# Reading a nanobody interface on a Tox-PL-2 domain

The surface this nanobody covers has two parts: a helical face that mixes hydrophobic and charged side chains, and an adjoining loop with exposed backbone groups and aromatic rings. It belongs to a Tox-PL-2 domain-containing protein from Cyanophyceae. Every structure and every effect on binding here comes from computation, not experiment.

Target sequence: MADQKSNEEIYKQVTKIVSGFGIFQCAECAEAVKIWLRQNRINYTHLKLTIIGRGNFILSERWDGSKNSITQNGTHYGVEVCGKVFDNLSATGLSRKDWINDFTCPSGRFNIEEIEKLEFI

Starting nanobody: QVQLVESGGGLVQPGGSLRLSCAASGFTISDSFMTWVRQAPGKGPEWIAVIFPEGFTLRTDSTKGRFTISRDNAKNTLYLQMTSLKPEDTALYYCAKNSSDKRKNPYRGPGTQVTVSS

Predicted starting complex, target first:
């Protein structure tokens, strides 16, 4: 490994990337973040949040106080890097616990899946 | 009023090249987060590339480095340089400007058709 960025440098750049994506763009946001992380040989985990049970909406407290759905299909994505999960809904990352707890849905239950994990030596 | 108008599409043979243009008006392109997106018939939109206000770029891995986003700030125009075109690149290509209000959908143009066929 030739160079290693500090967490603060990584957070600053990921914040810039996520700030370019708006509502209903969680998948595009995650892909853009992952591309930059791969180019810089930075480990990440791609997280998928899926509603358990019936329904197709997810509410986010940090987005609008849990008023309007942030999805159209009951799925949301985030990218965990250096201990924080980033998505299209806010400029700063959250711990995985706080990220998951920011959401609600009809059943109040979610499946959390690590759909991609990248580790460099 | 924000307007985006794409041009430069057309019919091209496999292995060929095209440069798409996106003429912007109603805002300064270098102040904005600008993207290229494509949509093939019967498929959802696919993000291709982004250029940041400071000029940093990212591009999707799915095109395997064949497409490059750029801009000319003096002409207020965004470009997509496409090379080594393949039939699977056949799609409507459009540019987009994200709104400063993340609750609103991006502004997009009507798009320009790219058809890659023998």
């Amino acid at each position: 490994m030739a160079d290693q960025k500090s967490n603060e440098e990584i957070y600053k750049q990921v914040t810039k990337i996520v700030s370019g994506f708006g509502i209903f763009q969680c998948a595009e946001c995650a892909e853009a973040v992952k591309i930059w992380l791969r180019q810089n040989r930075i480990n990440y985990t791609h997280l998928k949040l899926t509603i358990i049970g019936r329904g197709n909406f997810i509410l986010s407290e940090r987005w609008d106080g849990s008023k309007n759905s942030i999805t159209q299909n009951g799925t949301h994505y985030g990218v965990e890097v250096c201990g924080k999960v980033f998505d299209n809904l806010s400029a700063t990352g959250l711990s995985r616990k706080d990220w998951i707890n920011d959401f609600t849905c009809p059943s109040g239950r979610f499946n959390i899946e690590e759909i991609e994990k990248l580790e460099f030596i | 009023q924000v307007q985006l108008v794409e041009s430069g599409g057309g019919l091209v043979q496999p292995g060929g090249s095209l440069r798409l243009s996106c003429a912007a008006s109603g805002f300064t392109i270098s102040d904005s987060f600008m993207t290229w997106v494509r949509q093939a018939p019967g498929k959802g939109p696919e993000w291709i590339a982004v250029i940041f206000p400071e000029g940093f770029t990212l591009r999707t891995d799915s095109t395997k480095g064949r497409f490059t986003i750029s801009r000319d700030n003096a002409k207020n125009t965004l470009y997509l340089q496409m090379t080594s075109l393949k039939p699977e690149d056949t799609a409507l290509y459009y540019c987009a400007k994200n709104s400063s209000d993340k609750r609103k959908n991006p502004y997009r143009g009507p798009g320009t058709q790219v058809t890659v066929s023998s």

Numbering is sequential along each chain and follows no antibody scheme. At the start, the binder's CDR2 and framework W47 lie against the helical face, around target I17, A32, I35 and W36. Binder F33 in CDR1 covers target G20 and F21, while CDR3 follows the loop and reaches target W63. Each mutant is built on, and compared with, the best design so far, which I'll call the incumbent.

## CDR3 along the target loop

Should K102E be made, recognition of the target is predicted to deteriorate sharply. In the incumbent, this CDR3 lysine hydrogen bonds to the backbone of target V18, F21 and N88 and lies against G22 and W63, while its main chain pairs with that of target I23. With glutamate, no reliable complex emerges. Lysine can donate hydrogen bonds to carbonyl oxygens and a carboxylate cannot, which is a likely reason.

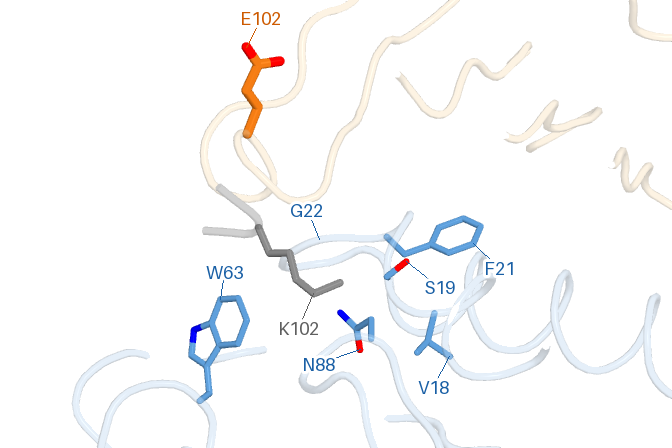
K102E overlaid on the earlier pose, with the old side chain gray, the new one orange, and target V18, S19, F21, G22, W63 and N88 blue. In every panel, a dashed line is a polar contact in that particular model; some don't hold up in repeat predictions, and the text doesn't count them.

In the computational screen, P106D is predicted to weaken binding greatly. The binder's proline only grazes target Q25, yet the aspartate mutant cannot be placed with confidence. So light a contact doesn't explain the loss. My inference is that proline's restricted backbone helps hold CDR3 in shape.

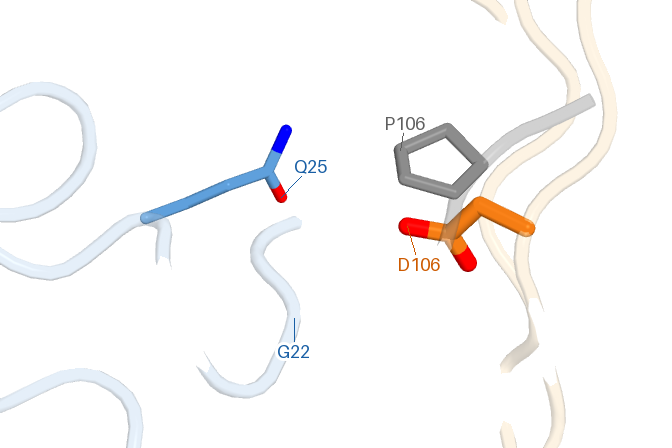
P106D beside target G22 and Q25.

For the N98L mutant, modelled binding deteriorates. The CDR3 asparagine hydrogen bonds to the backbone of target G20. Leucine trades that bond for nonpolar contact with target G20 and F21, and binder F33 loses its own contact with F21. The added packing apparently fails to pay for what it displaces, so the starting design stays the incumbent.

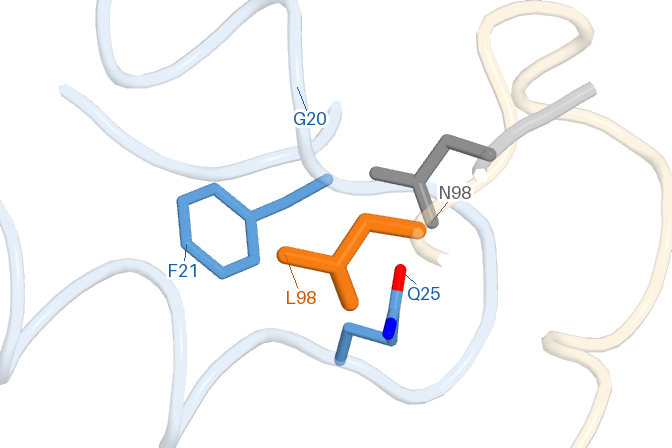
N98L with target G20, F21 and Q25.

N105L: a better binder, by prediction. This CDR3 asparagine merely brushes target I23 and F24, whereas leucine settles against F24. An exposed phenyl ring offers little to an amide and is a natural partner for a hydrocarbon side chain, which plausibly accounts for the gain. N105L is carried forward.

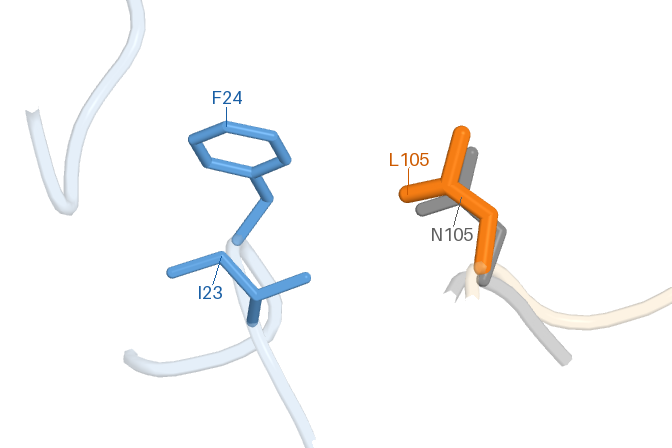
N105L next to target I23 and F24.

## CDR1, CDR2 and the helical face

Bearing the F33M swap, the binder is expected to hold the target more strongly. In this incumbent, binder F33 rests only on target G20, while methionine reaches F21 as well, perhaps because it is more flexible. CDR2 adjusts too: binder F56 picks up target I17, while target K16 loses both its packing with binder F52 and its salt bridge with binder E54. That salt bridge is evidently dispensable in the model. The incumbent now carries F33M/N105L.

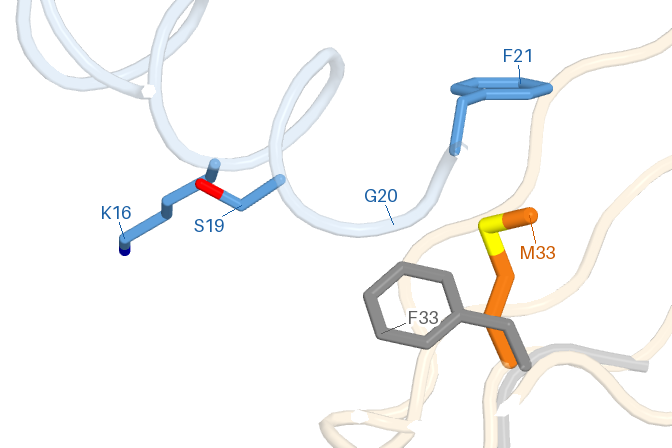
F33M among target K16, S19, G20 and F21.

Here's my read on M33F/L58S/L105P: a gain in predicted affinity. The nanobody shifts on the target. In CDR2, L58 had been lying against target I17, A32 and W36, and the smaller, polar serine instead touches and hydrogen bonds to target E31. The restored binder F33 meets target F21, Q25 and E28, where methionine had covered G20 and F21. Binder P105 keeps leucine's contact with target F24.

Unchanged residues also switch partners. Binder T35 now sits against target E28 and hydrogen bonds to it, and framework P45 reaches target Q72. Binder W47 leaves target A32 and I35, and binder F52 leaves target I17. The new pose seems to exchange some hydrophobic contact for hydroxyl bonds to the helix's glutamates, though no single swap can take the credit. All three are kept, so the incumbent differs from the start by L58S/N105P.

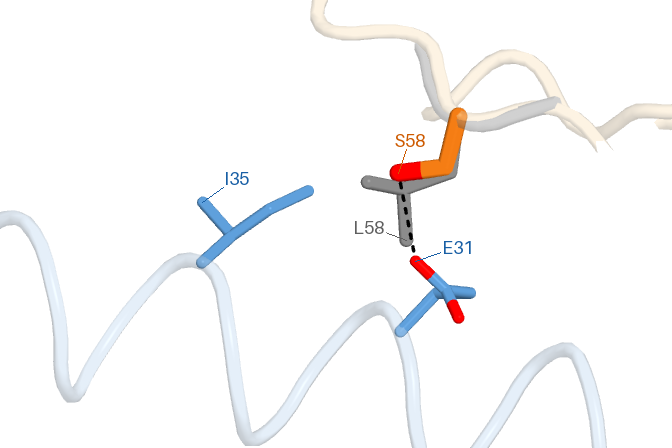
L58S near target E31 and I35, with the old binder superimposed on the new pose.

Should F52I be made, computed recognition of the target falls steeply. The CDR2 phenylalanine now spans target F21, E31, A32 and I35, and isoleucine retains only A32 and I35. Binder F33 slips from target Q25 and E28 toward I17, and binder T35 loses its hydrogen bond to E28. New bonds from binder N98 and K102 to the target backbone don't compensate. The broad ring probably helps seat CDR1 as well as covering its own patch.

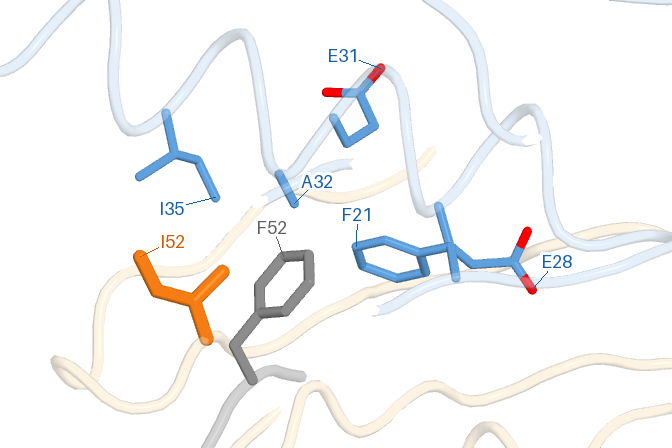
F52I facing target F21, E28, E31, A32 and I35.

## Around target F24, Q25 and E31

The calculations have P106V weakening binding by a wide margin. In the shifted pose, binder P106 lies against target F24 and Q25, while the valine mutant has no dependable placement. Valine is nonpolar and similar in size, so hydrophobicity alone seems insufficient. Together with the aspartate result, this points to a need for proline's ring and backbone constraint.

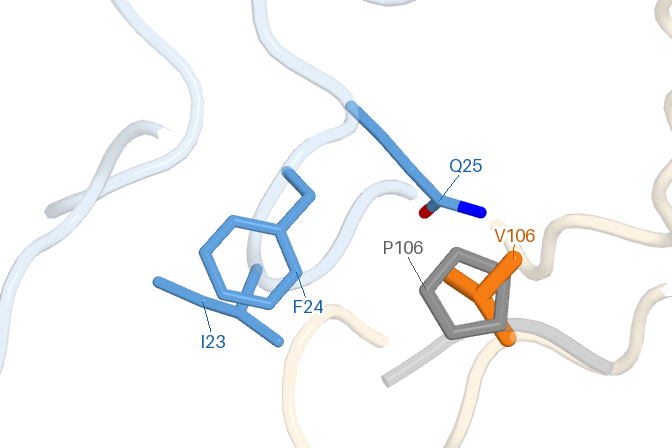
P106V overlaid on the earlier pose, with target I23, F24 and Q25.

For the S58N mutant, predicted binding deteriorates badly. Serine and asparagine at this CDR2 position both touch target E31 and hydrogen bond to it, so the contacts don't explain the difference. The larger amide may fit less comfortably, but that is a guess. Keeping a hydrogen bond clearly doesn't guarantee keeping the outcome.

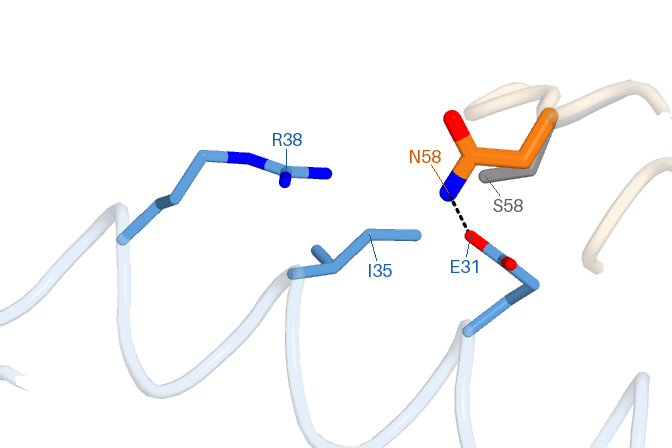
S58N alongside target E31, I35 and R38.

## The surface between target F21 and E28

F33M: a far worse binder in this background, according to the model. The incumbent's ring lies across target F21, Q25 and E28, and with methionine the complex no longer settles into a trustworthy pose. The same swap helped when binder F33 touched only target G20. The likely lesson is that a side-chain preference belongs to a particular pose and needs retesting once the binder moves.

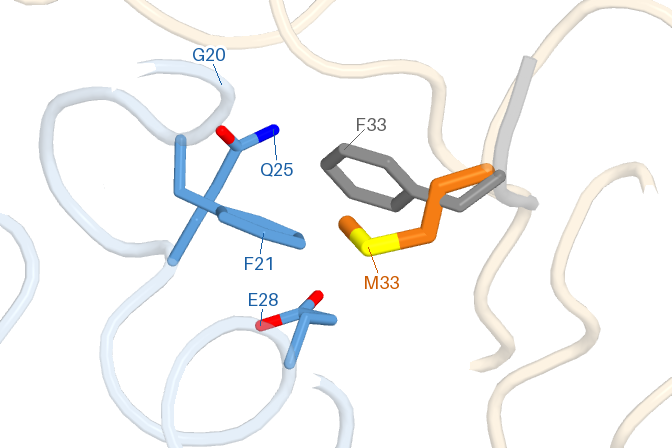
F33M superimposed on the earlier pose, with target G20, F21, Q25 and E28.

With the F33L swap, the binder is predicted to hold the target much less strongly. Leucine keeps target F21 and E28 but misses Q25, and binder F52 also loses touch with target F21. Since neither leucine nor methionine substitutes here, I infer that this pose favors the width and flatness of a phenyl ring.

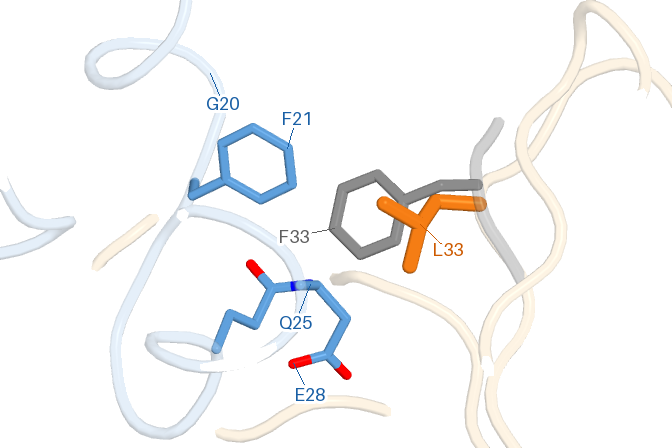
F33L with target G20, F21, Q25 and E28.

My read on T35A/N98L/P105A: a large loss in computed affinity. In the incumbent, binder T35 hydrogen bonds to target E28, binder N98 skims target G20 and Q25, and binder P105 leans on target F24. The mutant's position is too uncertain for contacts to be assigned. It gives up a hydroxyl and a rigid ring and repeats a swap that hurt earlier, so the blame can't be apportioned.

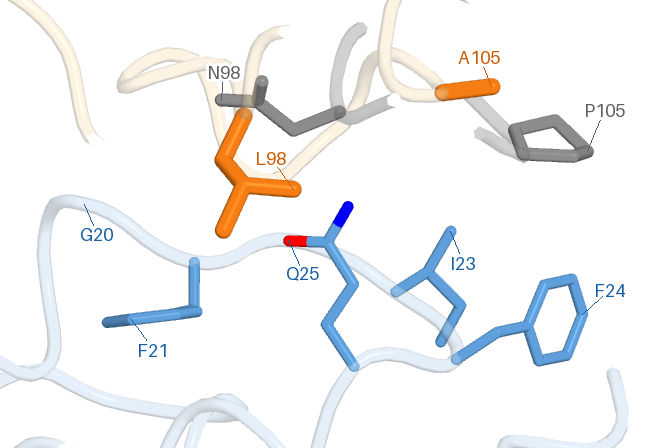
N98L and P105A with target G20, F21, I23, F24 and Q25.

Should T35V be made on its own, recognition is expected to suffer severely. Valine has nearly threonine's shape, with a methyl in place of the hydroxyl, yet it loses the hydrogen bond to target E28 and keeps no consistent contact with the target. Binder F33 comes away from target Q25 and E28, and binder V50 also leaves E28. This suggests that the CDR1 hydroxyl holds the glutamate where neighboring side chains can pack around it.

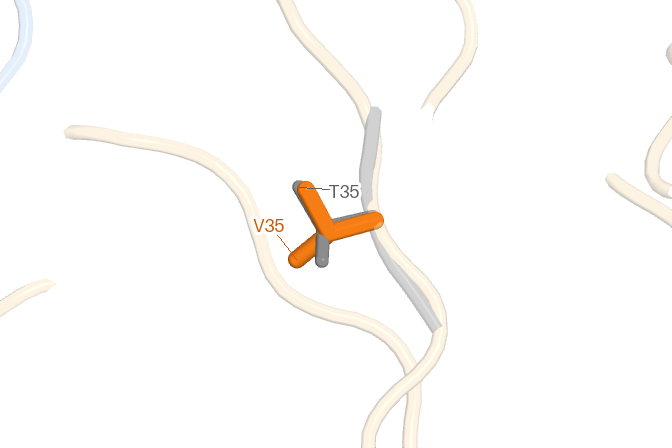
T35V with the old binder overlaid on the new pose and no target residue near enough to draw.

## CDR3 and CDR1 at the target loop

In the screen, K102W is predicted to weaken binding drastically. The incumbent's lysine hydrogen bonds to the backbone of target F21, lies along F21 and G22, and retains its main-chain pairing with target I23. Tryptophan yields no credible placement. As both an acid and a bulky aromatic fail, the site probably suits a slender chain with a positively charged hydrogen bond donor at its tip.

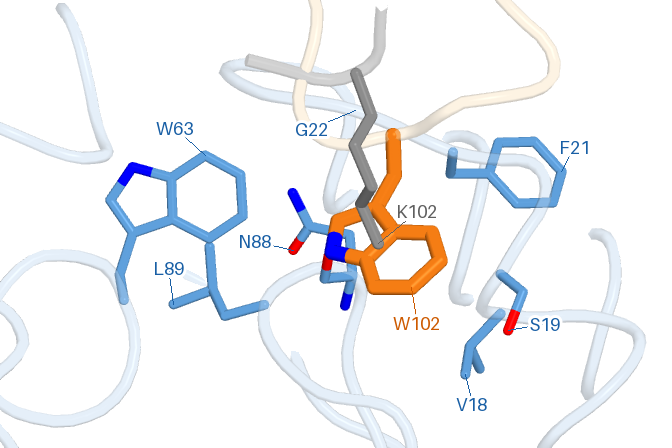
K102W placed on the earlier pose, among target V18, S19, F21, G22, W63, N88 and L89.

For F33L/R103S/P106R, modelled binding deteriorates a great deal. The pose moves, leaving binder L33 on target G20 and F21, away from Q25 and E28. Binder R103 had rested on target W63, whereas serine only brushes W63 and I23. Binder R106 keeps proline's contact with target Q25, loses F24 and forms a salt bridge with E28.

Meanwhile, binder T35 lets go of target E28, and binder P45 no longer packs against target Q72. Binder V50, F52 and F56 gain target F21, I17 and W36, respectively. A new salt bridge and fresh packing look attractive, but apparently don't replace the arrangement they disrupt. F33L is already costly alone, and the shares of the other swaps are unknown.

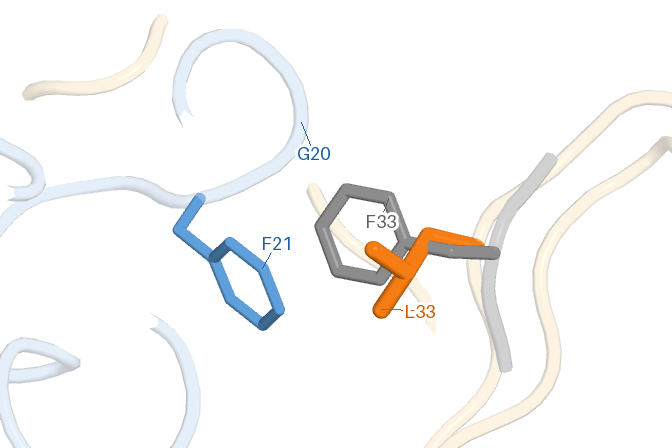
F33L by target G20 and F21, with the old binder superimposed on the new pose.

F33P/P105S/P106V: a much worse binder, as computed. In the incumbent, binder F33 covers target F21, Q25 and E28, both CDR3 prolines rest on target F24, and P106 also meets target Q25. The mutant finds no convincing pose, so there are no new contacts to read. P106V is very damaging by itself, which leaves the separate effects of F33P and P105S unresolved.

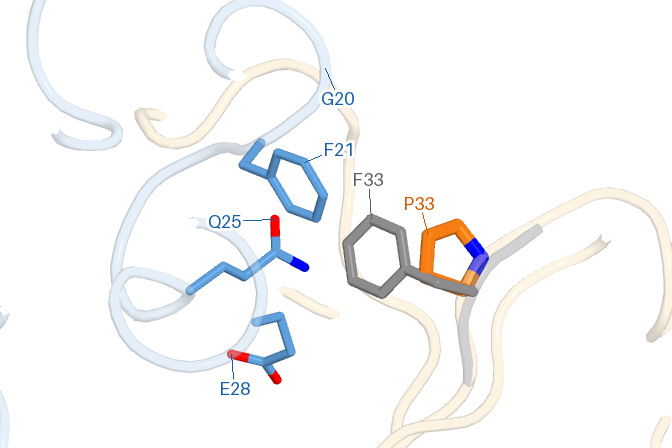
F33P overlaid on the earlier pose, with target G20, F21, Q25 and E28.

Bearing K104A, the binder is predicted to bind with about the same strength. Lysine and alanine both make only glancing contact with target I23, so this CDR3 side chain seems to contribute little, unlike the nearby binder K102. The swap is not carried forward.

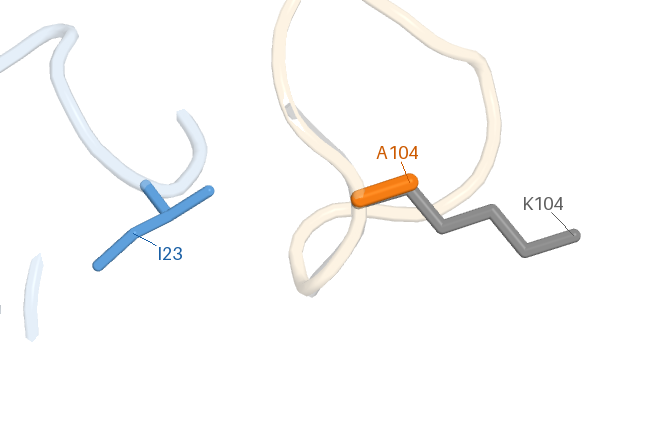
K104A beside target I23.

## The whole interface

The best design in the series is L58S/N105P. It is predicted to bind far better than the start, and its interface is modelled with confidence.

Final nanobody: QVQLVESGGGLVQPGGSLRLSCAASGFTISDSFMTWVRQAPGKGPEWIAVIFPEGFTSRTDSTKGRFTISRDNAKNTLYLQMTSLKPEDTALYYCAKNSSDKRKPPYRGPGTQVTVSS

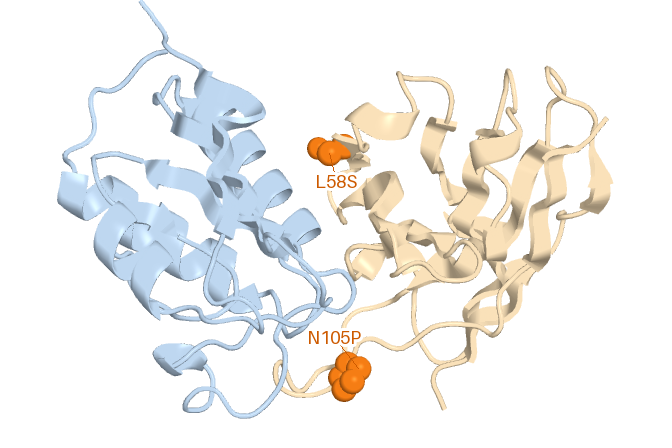
The final complex, with the target pale blue, the binder pale orange, and the side chains changed by L58S/N105P as orange spheres.

Along the target loop, the predictions favor a lysine at binder position 102, donating a hydrogen bond to the backbone of target F21 while its main chain pairs with target I23. They also favor nonpolar cover for target F24, with proline at binder 106 and a hydrocarbon side chain at 105, either proline in the final pose or leucine in the earlier one. Binder R103 rests on target W63 but is never tested alone, and binder 104 tolerates alanine.

Toward the helical face, the models prefer phenyl rings at binder 33 and 52, which share target F21 and extend to Q25 and E28 on one side and E31, A32 and I35 on the other. Small hydroxyl side chains suit the target's glutamates: binder T35 for E28 and binder S58 for E31. Binder P45, W47, V50 and F56 complete the footprint, though none is varied here.

The swaps to avoid, going by these predictions, are an acid or a bulky aromatic at binder 102, loss of proline at 106, and leucine at 98. In the final pose, the same goes for nonaromatic replacements at 33 or 52, removal of the hydroxyl at 35, and asparagine at 58.